# Shaping a nanobody against a helix-turn-helix regulator

The target is a helix-turn-helix transcriptional regulator from Halobacteria, or possibly one domain of it.

Target sequence: MNDLTGFQRDLLFVCAGHDHPSGQDIKAHIEEYLGGEVNNGRLYPNLDILVEAGLVEKGTLDQRTNYYELTEEGRRAIRQRWAWERRQHSRASDARSDNTVGSSAD

Starting nanobody: QVQLVESGGGLVQAGGSLRLSCAASGSISSIDIIGWYRQAPGKERELVAAIILSSDYTYYADSVKGRFTISRDNAKNTVYLQMNSLKPEDTAVYYCAAQDDDGFSPYWGQGTQVTVSS

Predicted structure:
Amino acid sequence: MNDLTGFQRDLLFVCAGHDHPSGQDIKAHIEEYLGGEVNNGRLYPNLDILVEAGLVEKGTLDQRTNYYELTEEGRRAIRQRWAWERRQHSRASDARSDNTVGSSAD
Amino acid sequence: QVQLVESGGGLVQAGGSLRLSCAASGSISSIDIIGWYRQAPGKERELVAAIILSSDYTYYADSVKGRFTISRDNAKNTVYLQMNSLKPEDTAVYYCAAQDDDGFSPYWGQGTQVTVSS
Repeated sequence: MNDLTGFQRDLLFVCAGHDHPSGQDIKAHIEEYLGGEVNNGRLYPNLDILVEAGLVEKGTLDQRTNYYELTEEGRRAIRQRWAWERRQHSRASDARSDNTVGSSAD
Repeated sequence: QVQLVESGGGLVQAGGSLRLSCAASGSISSIDIIGWYRQAPGKERELVAAIILSSDYTYYADSVKGRFTISRDNAKNTVYLQMNSLKPEDTAVYYCAAQDDDGFSPYWGQGTQVTVSS
């Protein structure tokens, strides 16, 4: 996860959110999130990187369409990232609410 | 702006080889992905191969894997597509495209014709 670019990380999360998505399914979802077009020349090399890293597996749907699905390592990587993000948010909240006024004005 | 100039196309017999070049110039420091696309008459433009310049990662479409090789020469700001074992089905106009890492609109070259006769 930490060695991934932001785009690769976003692709990993798109794969997590869908059942046996094709490359074009992933393209549509990432474009919706980013608010702009994503060329195949950006999409497919980065999906291949996730496959080679063992985070995503590439399979075959009918009619010679490939799908991309998280491996167990990919699911673990997502859980790790989400836990880390929750901790960062909680630390910011705790720091703001942990502003203790001296109680012994005595 | 970015300018891309393709060269190296031509007529070749089936089984032969060609090497395409894509020379990049202009404001190229932000370009991270160079891709080769092709378009045959009456067909949609399709991705053939790409290279991610920051990592040297190479990608190939299944139809060309094992026959085509993408490479680069950083000193000349040039990306190459070595095409071996050419088939009549490889006949198309070949375009290179340059993309920012997080950009939405690629820059396109003018294209170079590759014709493979049987």

The site centres on the target's helical stretch from N40 to E52 and the loop just before it. Numbering runs sequentially along each chain, without an antibody scheme. All structures and binding effects here are computed, and none is measured.

Each variant is made from the best design so far, called the parent, which changes only when a variant beats it.

## 1. I52L/Y57K

In the binder's CDR2, I52 rests on target P45. Binder Y57 lies against target D48, I49 and E52, hydrogen-bonding to the last. Does I52L/Y57K help, hurt or do nothing?

Result: It hurts predicted binding badly, leaving no reliable pose. Lysine may be a poor substitute for a broad ring even near acidic residues, though either replacement could be responsible.

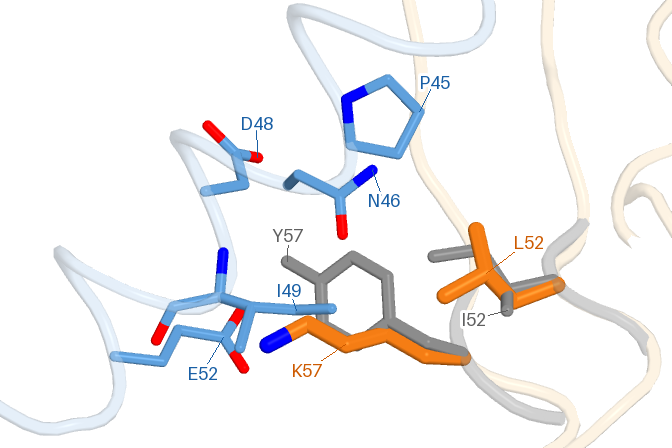
I52L/Y57K laid onto the parent's pose, with old side chains gray, new ones orange, and target residues including P45, I49 and E52 blue. These views use one predicted model apiece and draw its polar contacts as dashes; a bond that most other predictions lack is treated as absent in the text.

## 2. Y59F

Binder Y59, also in CDR2, sits against target Y44, P45 and D48. Is Y59F tolerated without loss of affinity?

Result: No, predicted affinity falls and the pose becomes uncertain. Only a hydroxyl is removed, so that polar tip appears useful, although it has no identified hydrogen bond to explain why.

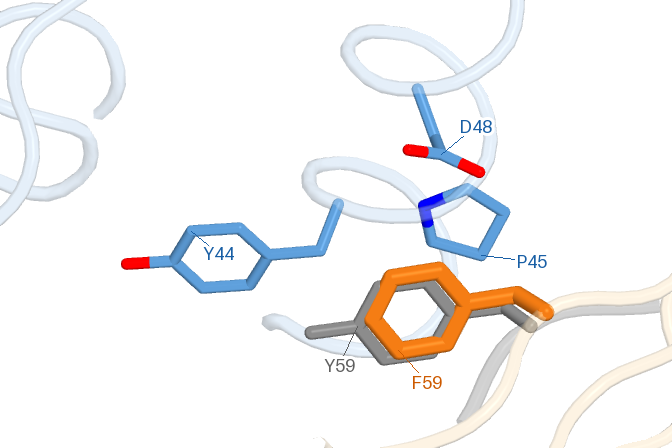
Y59F beside target Y44, P45 and D48.

## 3. Y57E/D101T

Binder Y57 hydrogen-bonds to target E52, while D101 in CDR3 grazes target R42. How would you rate Y57E/D101T?

Result: Very harmful, most likely, with no convincing complex predicted. Glutamate near target D48 and E52 suggests charge repulsion, but D101T may contribute.

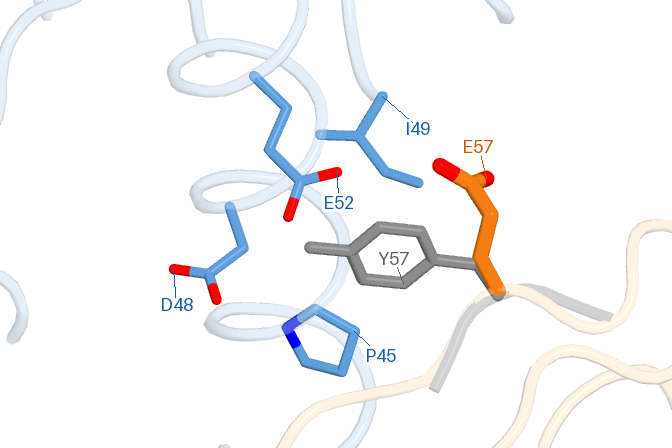
Y57E laid onto the parent's pose near target P45, D48, I49 and E52.

## 4. I33L/Y59F

I33 in the binder's CDR1 leans on target R42, and binder Y59 meets target Y44, P45 and D48. Imagine the parent with only I33L/Y59F changed: how does affinity compare?

Result: Predicted affinity is much lower, with no dependable pose. Y59F alone costs less, so leucine's different branching probably adds harm.

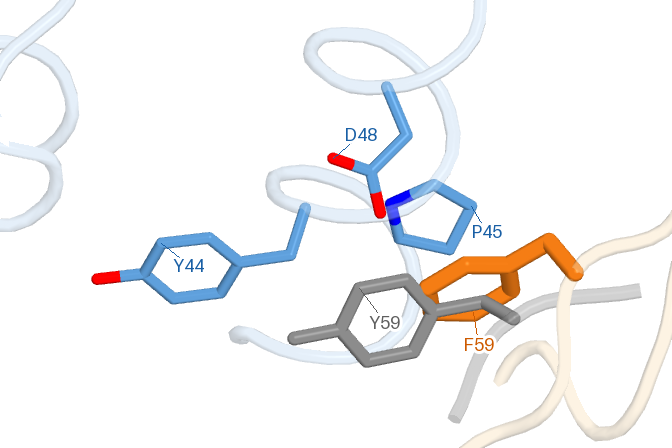
Y59F with target Y44, P45 and D48.

## 5. I33T

Binder I33 presents a purely hydrocarbon side chain to target R42. If we can afford only variants that improve binding, does I33T qualify?

Result: It qualifies; predicted binding rises, and this becomes the parent. T33 still touches target R42, which gains a salt bridge with binder D32. Binder A50 now meets target G41, and binder Q99 trades a hydrogen bond to target N39 for one to the backbone of target E37. A smaller, more polar neighbour plausibly helps the arginine pair with D32.

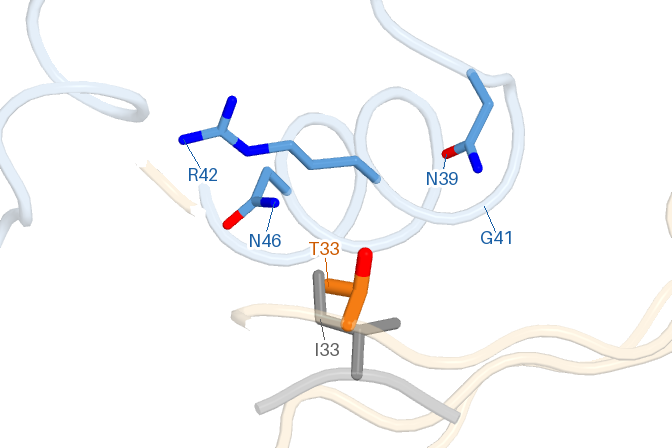
I33T among target N39, G41, R42 and N46.

## 6. D32N/Y57W

Binder D32 holds that salt bridge, while Y57 covers target P45, I49 and E52. Tighter or looser after D32N/Y57W?

Result: Far looser in the prediction, which finds no settled pose. Asparagine lacks the charge and tryptophan lacks the hydroxyl, so two polar links may be disrupted together.

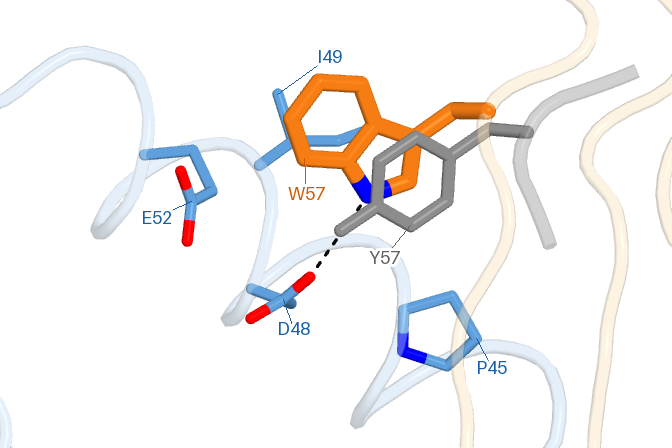
Y57W beside target P45, D48, I49 and E52.

## 7. T33V/Y57A

Binder T33 touches target R42, and binder Y57 bonds to target E52. Does T33V/Y57A help, hurt or leave things level?

Result: It hurts modelled binding greatly, and placement is unreliable. Alanine removes the ring and valine swaps threonine's hydroxyl for a methyl; either loss could matter.

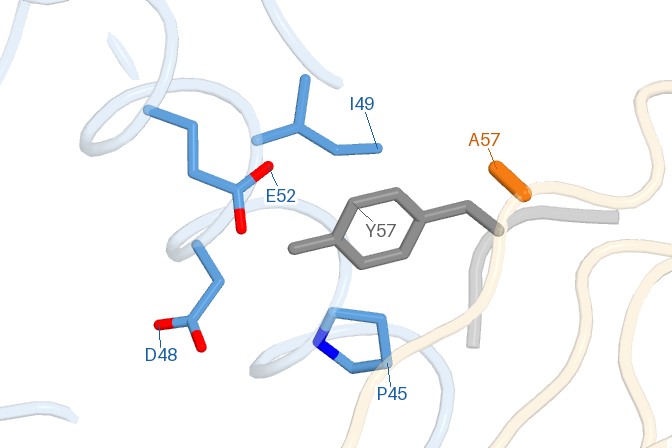
Y57A facing target P45, D48, I49 and E52.

## 8. Y59N/D101E

Binder Y59 contacts target Y44, P45 and D48, while the backbone of binder D101 now hydrogen-bonds to target R42. Does affinity survive Y59N/D101E?

Result: No, the predicted loss is large, and no trustworthy pose emerges. Asparagine probably cannot cover the helix as a ring does, though D101E is not ruled out.

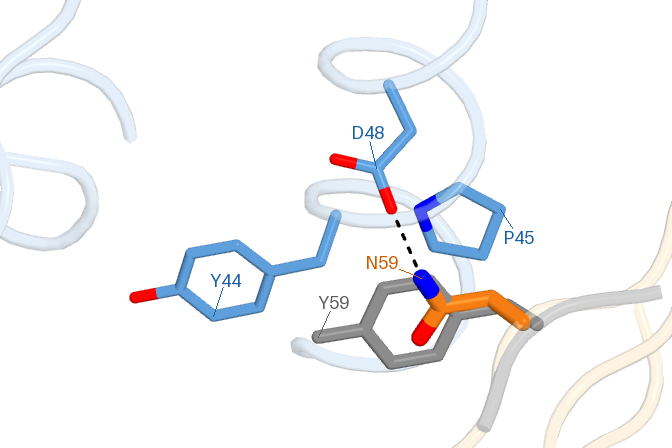
Y59N near target Y44, P45 and D48.

## 9. I52K/G103H

Binder I52 rests on target P45, and G103 in CDR3 brushes target G36, E37 and R42. What is your verdict on I52K/G103H?

Result: Most likely very harmful, as the computed complex is uncertain. Lysine may bring charge into a nonpolar contact, or histidine may crowd the loop.

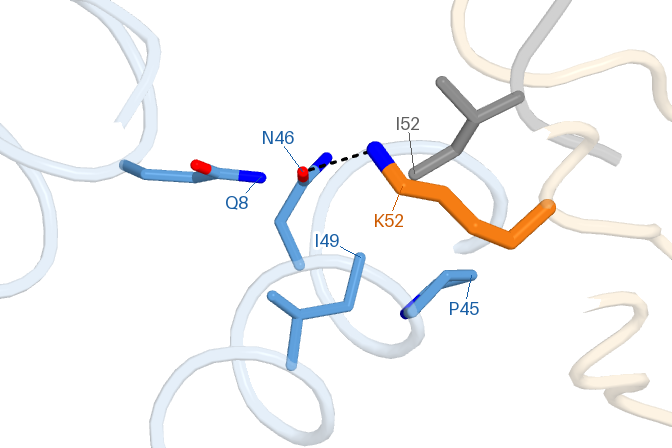
I52K among target Q8, P45, N46 and I49.

## 10. D32L/D101N

Binder D32 and D101 hold target R42 by a salt bridge and a backbone hydrogen bond, respectively. Picture D32L/D101N beside the parent: which has higher affinity?

Result: The parent, by a wide predicted margin; the variant has no clear pose. Removing two negative charges near an arginine is a plausible cause.

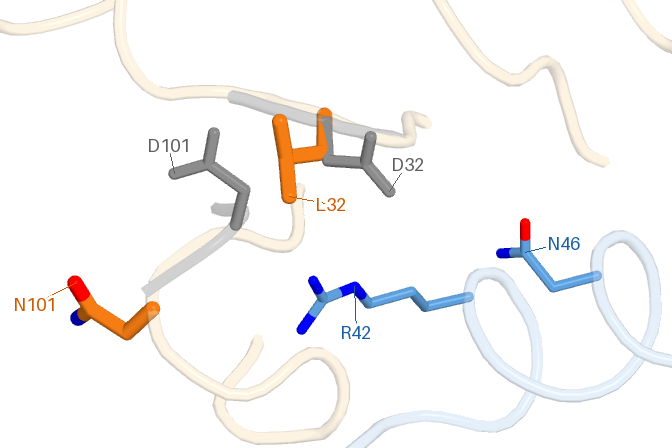
D32L/D101N laid onto the parent's pose near target R42 and N46.

## 11. A50S/P106L

Binder A50 in CDR2 touches target G41, and P106 in CDR3 lies against target E37 and N39. On a budget reserved for gains, does A50S/P106L earn a place?

Result: It doesn't; expected binding drops steeply, without a credible pose. Serine may disturb a close nonpolar fit, or losing proline may loosen CDR3.

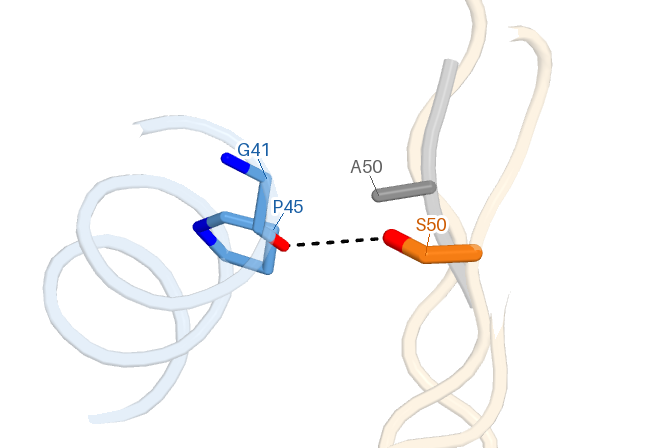
A50S beside target G41 and P45.

## 12. A50F/Y57R

Binder A50 meets target G41, while binder Y57 covers target P45, I49 and E52. Does A50F/Y57R tighten or loosen the grip?

Result: The predicted grip is far looser, with no firm placement. Phenylalanine may be too large so near the helix backbone, but its effect cannot be separated from losing tyrosine.

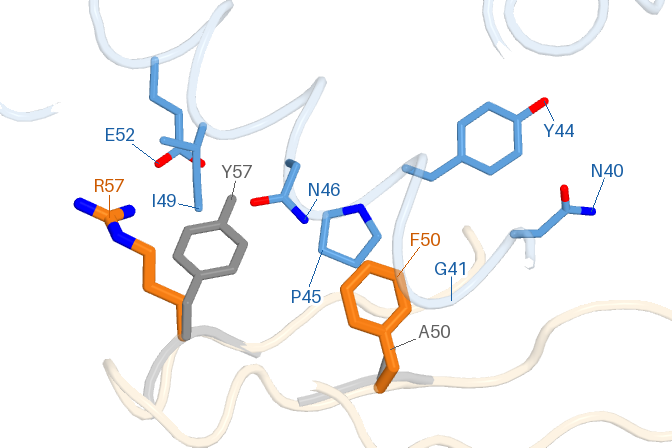
A50F/Y57R laid onto the parent's pose along target G41, P45, I49 and E52.

## 13. I52V/Q99D

Binder I52 touches target P45. Q99 in CDR3 contacts target N39 and R42 and hydrogen-bonds to the target backbone at E37 and N39. Is I52V/Q99D a help, a hindrance or neutral?

Result: It helps predicted binding, and both replacements enter the parent. V52 meets target I49, while D99 bonds to both backbone and side chain of target N39. Binder framework residues Y37 and W108 also close against that asparagine. Target R42 gains packing from binder D32 but loses its bond to binder D101. Shorter side chains may allow closer seating, though neither earns the credit alone.

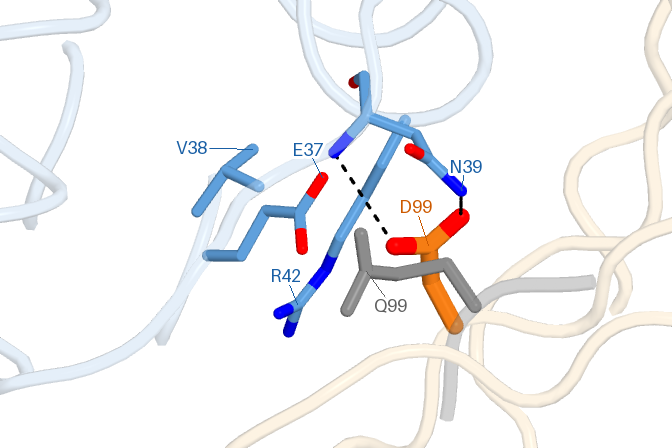
Q99D with target E37, V38, N39 and R42.

## 14. I34V

I34 in the binder's CDR1 makes no lasting target contact. Is I34V tolerated?

Result: Yes, with predicted affinity about unchanged, so the parent keeps I34. Valine makes no lasting contact either, which probably explains the indifference.

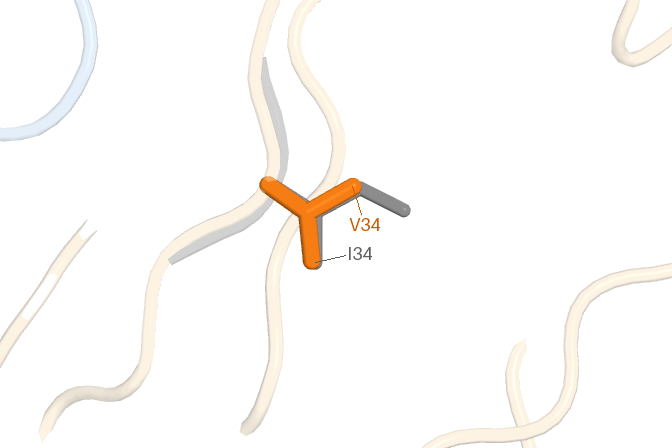
I34V, with no target residue near enough to draw.

## 15. Y59P/F104L

Binder Y59 touches target Y44, P45 and D48, and F104 in CDR3 shares a backbone-to-backbone hydrogen bond with target E37. How does Y59P/F104L rate?

Result: Harmful, most likely, according to the model. P59 retains only target P45, and L104 merely skims target L34, G36 and E37. Binder T33 gains a hydrogen bond to target N46, and binder V52 reaches target P45 and N46. However, binder Y57 loses its bond to target E52, while binder D32 and L47 lose packing against target R42 and N40, respectively. The interface seems to shift at a net cost.

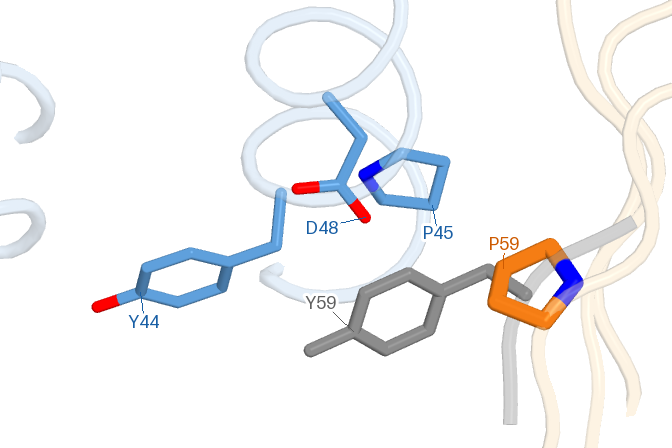
Y59P against target Y44, P45 and D48.

## 16. A50R/D99W

Binder A50 sits on target G41, and binder D99 bonds to target N39. Suppose only A50R/D99W distinguishes a variant from the parent: where does affinity land?

Result: Far lower, the prediction says, with the pose unresolved. Both replacements add bulk at close contacts, so crowding is a reasonable guess.

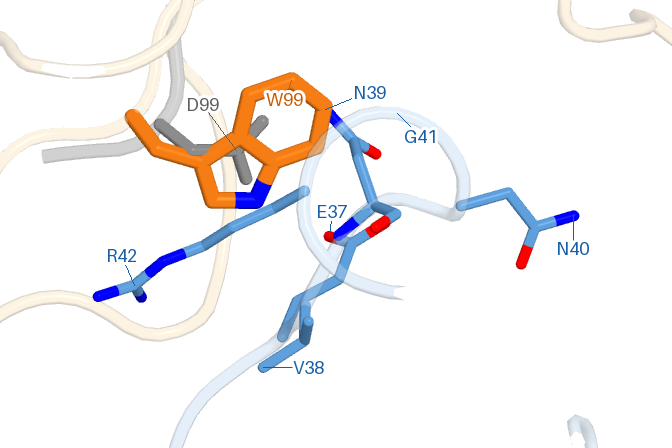
D99W laid onto the parent's pose beside target residues E37 through R42.

## 17. D100Y/F104V

D100 in the binder's CDR3 grazes target R42, while binder F104 bonds through its backbone to target E37. If only stronger binders merit the expense, does D100Y/F104V make the cut?

Result: It does; computed binding improves, and both replacements are kept. The Y100 backbone hydrogen-bonds to target R42, while V104 has no persistent target contact. The gain may reflect a reshaped loop, but the contacts do not reveal which replacement drives it.

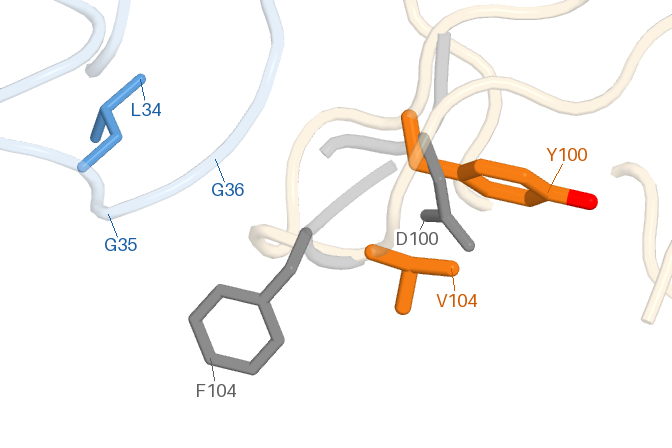
D100Y/F104V with target L34, G35 and G36.

## 18. Y57R/Y59F

Binder Y57 now spans target P45, D48, I49 and E52, hydrogen-bonding to both acids. Binder Y59 touches target Y44, P45 and D48. Tighter or looser with Y57R/Y59F?

Result: Much looser, as modelled. R57 touches target I49 and forms a salt bridge with target E52, while F59 keeps target Y44 and P45. Both lose target D48, suggesting that one charge pair cannot repay the tyrosines' lost contacts.

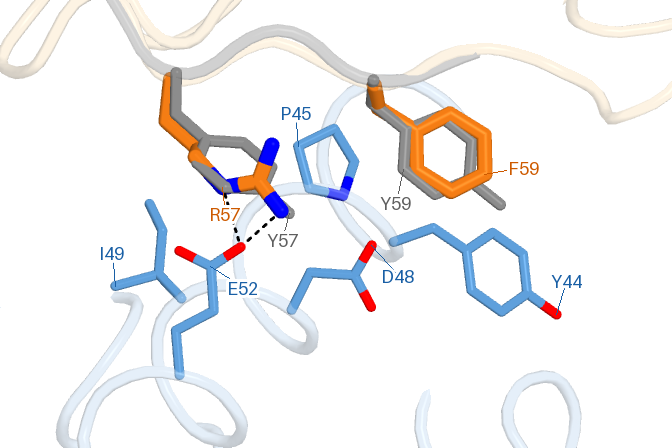
Y57R/Y59F along target Y44, P45, D48, I49 and E52.

## What does this target want?

The best design is variant 17, carrying I33T/I52V/Q99D/D100Y/F104V. It is predicted to bind far better than the start, with a confidently modelled interface.

Final sequence: QVQLVESGGGLVQAGGSLRLSCAASGSISSIDTIGWYRQAPGKERELVAAIVLSSDYTYYADSVKGRFTISRDNAKNTVYLQMNSLKPEDTAVYYCAADYDDGVSPYWGQGTQVTVSS

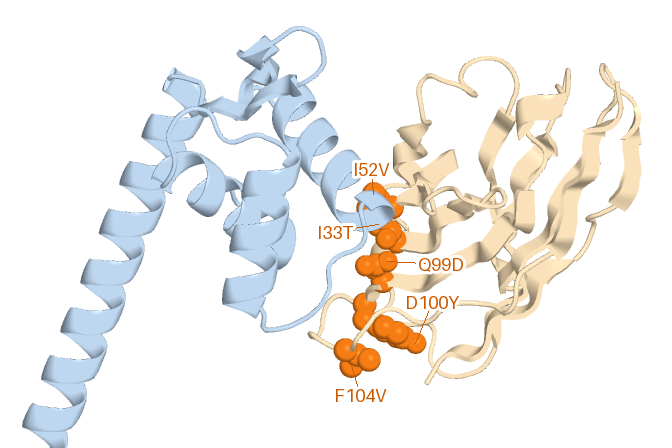
The final complex, with the target pale blue, the binder pale orange and side chains that differ from the start as orange spheres.

Along the target helix from Y44 to E52, the predictions favor tyrosines at binder positions 57 and 59, offering rings for packing and hydroxyls near the acids. Every variant replacing either fares worse, although only Y59 is tested alone. Nearby, they favor compact nonpolar binder residues: A50 against target G41 and V52 against target I49.

Around target R42, they favor a negative charge at binder position 32 and a small, polar threonine at 33, which in the final model also hydrogen-bonds to the backbone of target G41. Target N39 suits a short hydrogen-bonding partner, binder D99, supported by binder Y37, P106 and W108. In CDR3, Y100 and V104 are favored as a pair.

The predictions argue against replacing either contact tyrosine in CDR2, neutralizing binder D32, putting lysine at 52, or adding bulk at 50 and 99. Most of these cautions come from paired replacements, so the blame on any single position remains an inference.